Biochemist: An arginine on one of the target's helices stands out at this site, facing acidic side chains on the binder. The target is a bacterial RelE/ParE family toxin from a type II toxin-antitoxin system, and the binder is a nanobody.

Target: MNGKRITIVETSVFTRRVEKLLNAEEREALVDYLAANPEAGDVMEDLGGIRKVRFAAKGKGKSGGARVIYFYHSDATPLYALTIYAKNEKADLSGDDRKAMRAVVEAIKASWKSRR

Starting nanobody: QVQLQESGGGLVQAGGSLRLSCAASGNISLILEAGWYRQAPGKERELVASIPLFESPHYADSVKGRFTISRDNAKNTVYLQMNSLKPEDTAVYYCAADLLLGPRSPPGSDDGYDYWGQGTQVTVSS

Predicted starting complex, target first:
């Protein structure tokens, strides 16, 4: 039994997009889901631990479902909710998207080392 | 104290090009999301281009095909390449960004960006 609560840190990108894609009830459910299931998402190849998980929104969302991109290393560090998009909005990540994600992971890890 | 610093503005003839740069200074932190806004005299500030972290860039209709926003994460810098400039592009151009690490602005702002530059003048003569 893990006695440590998982902190969820939202990027500004995630915050802005989730407000457009999910109502307040659905957003709360997503946050609860990620906190309870930090390893549910598939690890994306060659992105340093970034995961993708599908979240099925109930209610009248335009997407009917969403994909959440997040970084989770361990229960000793926050889960970083990086972005969210509708399932029909984006089929795959571009090379520029993947470079940006690697840069985010590197910056997060660097922030842990500078705080030792 | 994180500050955004614009550079590359100036005077250019119609049809010319300029490249604006925006870098975060002070604490070195990754620009997470950024945009370029402009404000001409007597007009409201408008979004020109934005480059979200995980999405394709967005452009105002008035600049599509002429302006390109890009980023270089190794230099932590965002660029606005402005080609085929017109007198109507004359304005003060502002960089705005959120950083991965650092203080956040209060929620509820329409623009939503935490940090803004002081602006750089672009003047396009006929």
């Amino acid at each position: 039994m893990n006695g440590k609560r998982i902190t969820i840190v939202e990027t500004s990108v995630f915050t802005r997009r989730v407000e457009k894609l999910l109502n307040a009830e659905e957003r709360e459910a997503l946050v609860d889901y990620l906190a309870a299931n930090p390893e549910a998402g598939d690890v994306m190849e060659d992105l340093g631990g970034i995961r993708k998980v599908r979240f099925a929104a109930k209610g009248k969302g335009k997407s009917g479902g969403a994909r959440v991109i997040y970084f989770y290393h361990s229960d000793a560090t926050p889960l970083y909710a990086l972005t969210i998009y509708a399932k029909n909005e984006k089929a795959d990540l571009s090379g520029d998207d993947r470079k940006a994600m690697r840069a985010v992971v590197e910056a997060i890890k660097a922030s842990w080392k500078s705080r030792r | 104290q994180v500050q955004l610093q614009e550079s590359g503005g100036g005077l250019v003839q119609a049809g010319g090009s300029l490249r604006l740069s925006c870098a975060a200074s002070g604490n070195i932190s990754l620009i997470l999301e950024a945009g370029w806004y402009r404000q001409a005299p007597g007009k409201e500030r408008e979004l020109v281009a934005s480059i979200p972290l995980f999405e394709s860039p967005h452009y105002a209709d008035s600049v599509k095909g002429r302006f390109t926003i890009s980023r270089d994460n190794a230099k932590n810098t965002v660029y606005l390449q402005m080609n085929s400039l017109k007198p109507e592009d004359t304005a003060v151009y502002y960089c705005a960004a959120d950083l991965l690490l650092g203080p956040r602005s209060p929620p509820g702002s329409d623009d939503g960006y935490d940090y803004w530059g002081q602006g750089t003048q672009v003047t396009v003569s006929s």

Structural biologist: That is the target's Arg16, numbering each chain sequentially rather than by an antibody scheme. All the structures and binding effects here come from prediction, not laboratory measurement. Each trial edits the best binder so far, the parent.

Biochemist: How does arginine in place of Leu53, in CDR2, rank against the parent?

Structural biologist: Far below it in predicted binding. Leu53 rests against the target's Val13, whereas the variant cannot be placed reliably. A long, charged side chain probably suits this nonpolar spot badly.

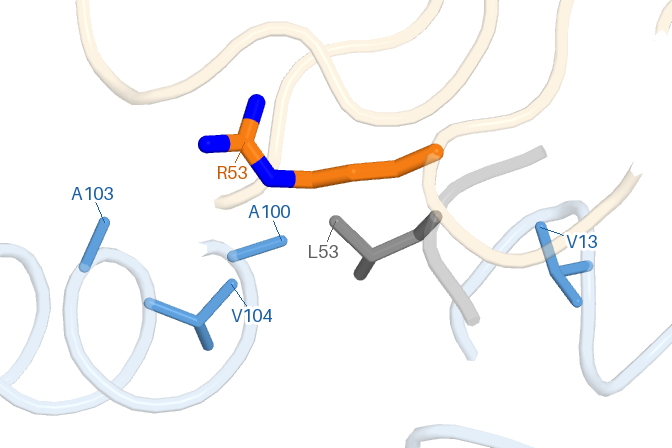
Arginine in place of Leu53 near the target's Val13 and Val104, with the old side chain gray, the new one orange and target residues blue. In every panel, a dashed line is a polar contact in that particular model; a bond that most other predictions lack is treated as absent in the text.

Biochemist: Characterise the effect of alanine in place of Glu33, in CDR1.

Structural biologist: Favourable: predicted binding improves, and this becomes the parent. Glu33 touches the target's Val13 and forms a salt bridge with Arg16, which alanine merely grazes. Meanwhile the binder's Leu32 gains the target's Ser12, and Leu100 loses Ala107. Perhaps fitting a carboxylate beside Val13 costs more than the bridge repays.

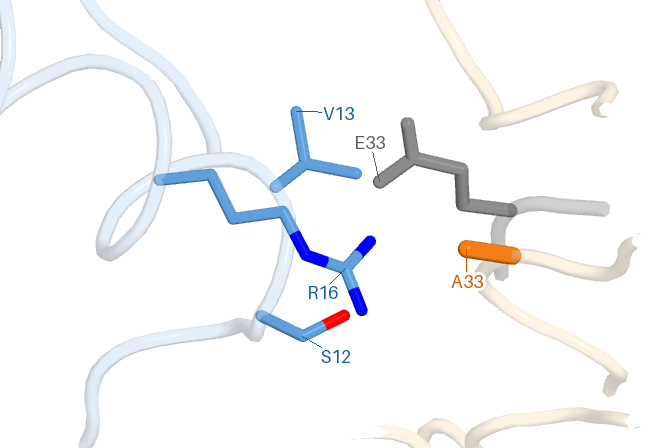
Alanine in place of Glu33, with the target's Ser12, Val13 and Arg16.

Biochemist: In CDR3, do tyrosine in place of Gly112 and phenylalanine in place of Tyr113 tighten or loosen the complex?

Structural biologist: Neither; the modelled complex is about as tight, so the parent stays. Both original residues only brush the target's Arg16. Phe113 does likewise, while Tyr112 leans on it and makes a backbone hydrogen bond, without evident benefit.

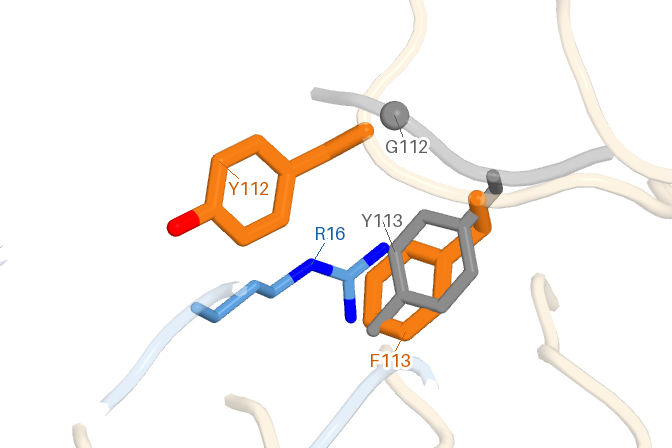
Tyrosine in place of Gly112 and phenylalanine in place of Tyr113, with the target's Arg16.

Biochemist: What is the expected effect of alanine in place of Phe54, in CDR2?

Structural biologist: It is expected to diminish binding greatly. The ring sits against the target's Leu82, Thr83, Ala100 and Met101, where strand meets helix. With alanine, no dependable arrangement emerges, presumably because a methyl group cannot fill that largely hydrophobic space.

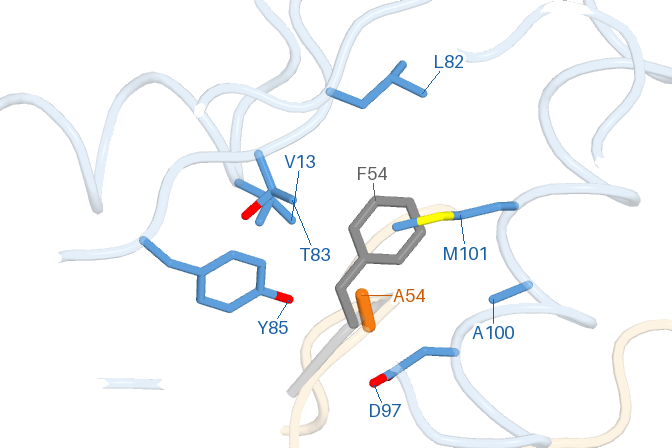
Alanine in place of Phe54, laid onto the parent's pose, with the target's Leu82, Thr83, Ala100 and Met101.

Biochemist: How does proline in place of Asp98, in CDR3, look?

Structural biologist: Very poor; predicted binding deteriorates sharply. Asp98 hydrogen-bonds to the target's Ser12 and forms a salt bridge with Arg16. Proline's side chain can do neither, and the docking becomes uncertain. Its rigid backbone may also distort the loop.

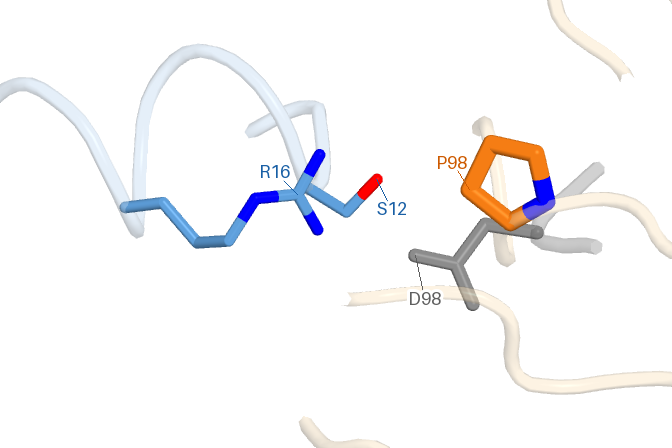
Proline in place of Asp98, with the target's Ser12 and Arg16.

Biochemist: How does leucine in place of Glu55, in CDR2, alter recognition of the target?

Structural biologist: Predicted recognition improves greatly, giving a new parent. A salt bridge with the target's Arg17 gives way to contact with Tyr85. The binder's Leu53 gains Val13 and Leu82, and Leu30 gains Ala107, though some contacts go, including Asp98's hydrogen bond to Ser12. Leucine plausibly suits the aromatic surface, and it removes a charge that lies near the target's Glu89 in the starting design.

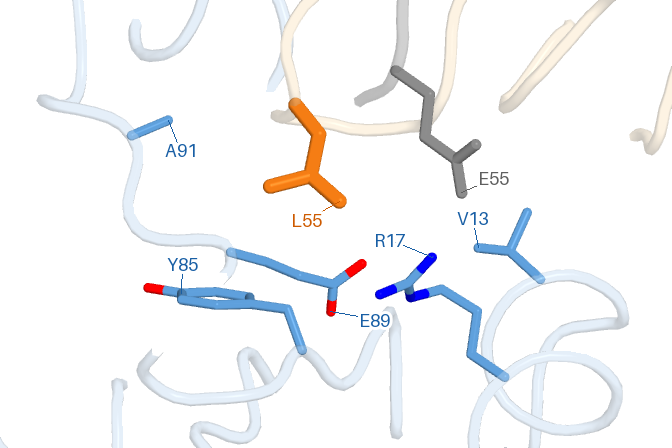
Leucine in place of Glu55, with the target's Arg17, Tyr85 and Glu89.

Biochemist: Where does serine in place of Leu101, in CDR3, rank?

Structural biologist: About level with the parent in predicted binding, so it is not kept. Leucine only skims the target's Ser111 and serine has no lasting contact, so there seems little to lose.

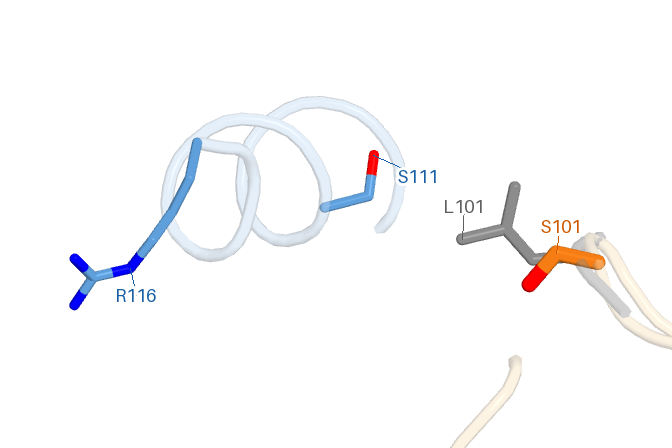
Serine in place of Leu101, with the target's Ser111 and Arg116.

Biochemist: What about valine in place of Ile28, in CDR1?

Structural biologist: Neutral: predicted binding is essentially unaltered, and the parent stands. Neither residue consistently reaches the target. The binder's Arg104 gains a hydrogen bond to the backbone of the target's Thr11, to no clear effect.

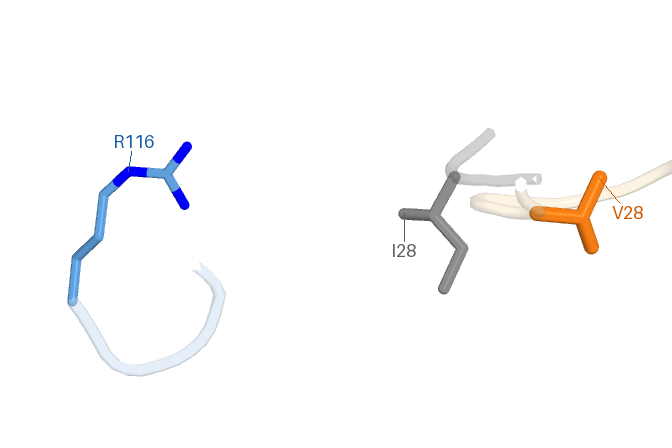
Valine in place of Ile28, with the target's Arg116.

Biochemist: Does tyrosine in place of Leu100, together with serine in place of Leu101, tighten or loosen the complex?

Structural biologist: The pair loosens the modelled complex considerably. Tyr100 meets the target's Ala107 and Ile108 as leucine does, but the binder shifts, with Leu30 leaving Ala107, Leu53 trading Val13 for Met101, and Phe54 trading Leu82 for Asp92 and Leu93. Since the serine alone is neutral, the larger tyrosine is the likely cause.

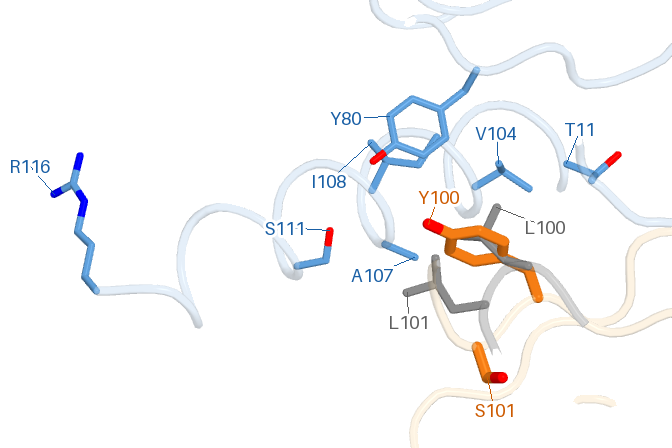
Tyrosine in place of Leu100 and serine in place of Leu101, with the target's Ala107, Ile108 and Ser111.

Biochemist: What should I expect from tyrosine in place of Ala33, with alanine in place of Ser105 in CDR3?

Structural biologist: Much weaker predicted binding. Ala33 hardly reaches the target's Val13, whereas tyrosine presses on Val13 and Arg16. Despite gains elsewhere, the binder's Leu32 and Leu53 both lose Val13. Position 105 has no regular target contact either way, so I suspect crowding by the ring, though the edits are not separated.

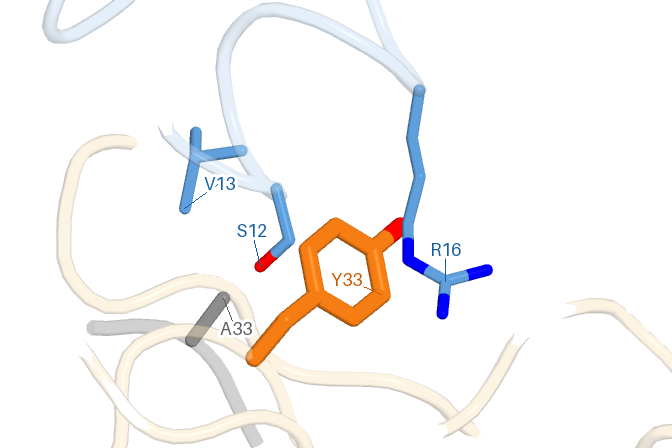
Tyrosine in place of Ala33, with the target's Ser12, Val13 and Arg16.

Biochemist: How does tyrosine in place of Leu30, in CDR1, look?

Structural biologist: Poor; predicted binding falls steeply. Leucine lies along a target helix at Ala103, Val104 and Ala107, while the variant has no trustworthy placement. That close-fitting surface may lack room for an aromatic ring.

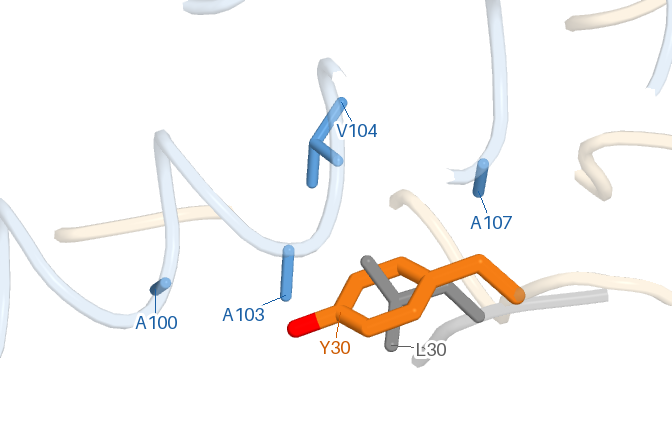
Tyrosine in place of Leu30, with the target's Ala103, Val104 and Ala107.

Biochemist: How does tyrosine in place of Leu55 alter recognition?

Structural biologist: Predicted recognition worsens markedly. Tyrosine keeps leucine's contact with the target's Tyr85, reaches Lys90 and hydrogen-bonds to Arg17, while the binder's Phe54 loses Ala100. These contacts do not readily explain so large a drop.

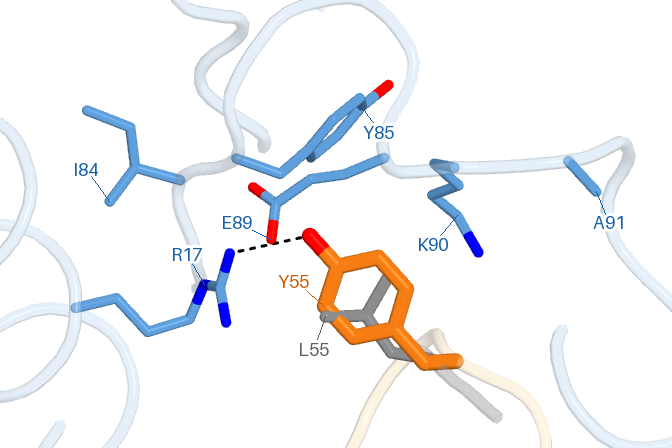
Tyrosine in place of Leu55, with the target's Arg17, Tyr85 and Lys90.

Biochemist: How do arginines in place of both Leu32 and Gly112 rank?

Structural biologist: Far below the parent in predicted binding. Leu32 covers the target's Thr11 and Val13, and Gly112's backbone hydrogen-bonds to Arg16; the variant's position is unresolved. Burying a charge at 32 or bringing a positive one near Arg16 could each be responsible.

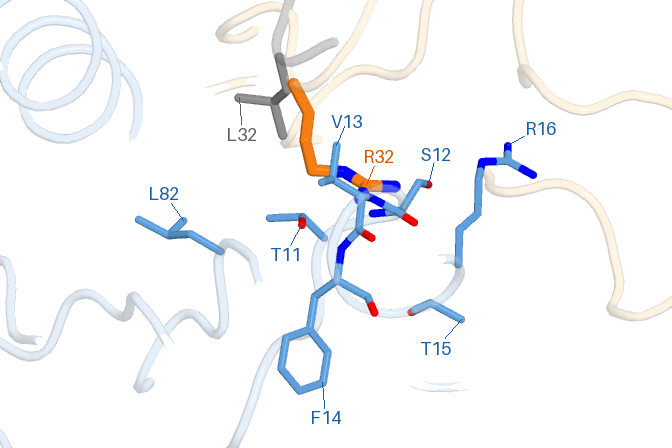
Arginine in place of Leu32, laid onto the parent's pose, with the target's Thr11, Val13 and Arg16.

Biochemist: Characterise serine in place of Leu53, combined with arginine in place of Leu101.

Structural biologist: Strongly unfavourable for predicted binding, with no convincing fit. Leu53 spans the target's Val13 and Leu82, while Leu101 is peripheral. Losing hydrophobic bulk at 53 seems the likelier cause, but neither edit is tried alone.

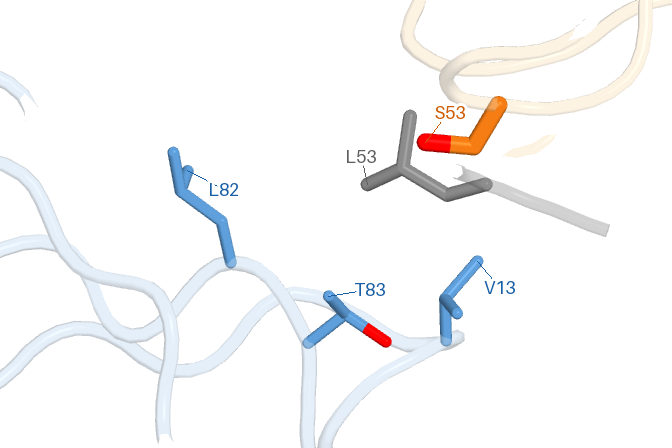
Serine in place of Leu53, with the target's Val13, Leu82 and Thr83.

Biochemist: Does tryptophan in place of Leu53 tighten or loosen the complex?

Structural biologist: It loosens the modelled complex greatly. Tryptophan keeps the target's Leu82 and reaches Thr83, Met101 and Val104, but gives up Val13. The binder's Phe54 moves off Leu82 and Ala100 towards Tyr85, Leu93 and Asp97. With the arginine and serine variants, this suggests that 53 needs a nonpolar side chain of moderate size.

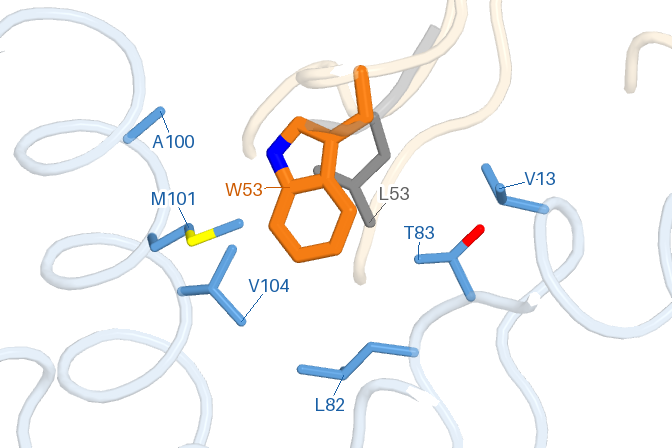
Tryptophan in place of Leu53, with the target's Val13, Leu82, Met101 and Val104.

Biochemist: What is the expected effect of proline in place of Leu30, with aspartate in place of Gly112?

Structural biologist: They are expected to enhance binding, and both are kept. Proline retains the target's Val104 and Ala107 but not Ala103, and Asp112 preserves the backbone hydrogen bond to Arg16. The binder's Leu32 gains Val104, Leu53 trades Val13 for Met101, and Phe54 gains Met44 while losing Leu82 and Ala100. Proline may fit the helix compactly, and aspartate may complement the arginine's charge, but neither can be credited separately.

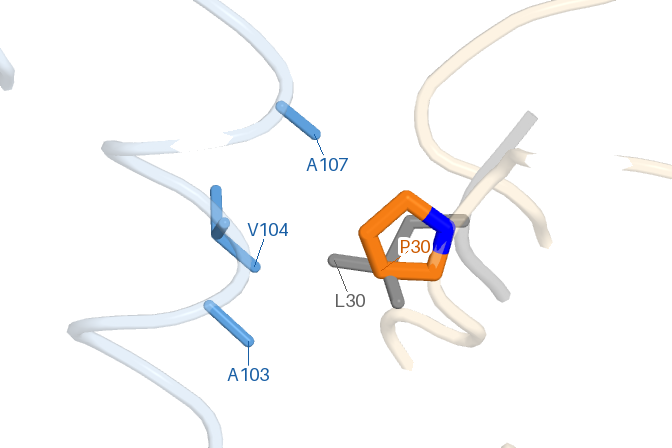
Proline in place of Leu30, with the target's Ala103, Val104 and Ala107.

Biochemist: Which design comes out best overall?

Structural biologist: That one, carrying Pro30, Ala33, Leu55 and Asp112. Its predicted binding is far better than the starting design's, and its interface is modelled with confidence.

Final nanobody: QVQLQESGGGLVQAGGSLRLSCAASGNISPILAAGWYRQAPGKERELVASIPLFLSPHYADSVKGRFTISRDNAKNTVYLQMNSLKPEDTAVYYCAADLLLGPRSPPGSDDDYDYWGQGTQVTVSS

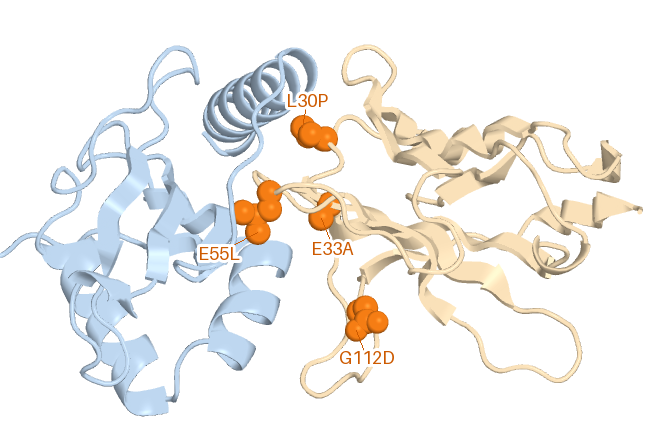
The whole final complex, with the target pale blue, the binder pale orange and side chains that differ from the start as orange spheres.

Biochemist: So what does this target want from a binder?

Structural biologist: The predictions favour well-fitted hydrophobic side chains beside an acidic patch. The binder's Phe54 provides an aromatic anchor, finally among the target's Met44, Ile69, Tyr85, Leu93 and Met101. Leucines suit 53, against Leu82 and Met101; 55, against Tyr85; 32, over Val13; and 100, along the helix bearing Val104, Ala107 and Ile108. A compact nonpolar residue suits 30, and a small one 33.

The target's Arg16 takes salt bridges from the binder's Asp98 and Asp114, and backbone hydrogen bonds from Asp111 and Asp112. Positions 28 and 101 tolerate the smaller residues tried.

The predictions argue against shrinking Phe54, putting proline at 98 or arginine at 53, and using bulky aromatics at 30, 53, 55 and probably 33 and 100. Nor is every salt bridge worth keeping: at 33 and 55, they favour alanine and leucine over glutamate.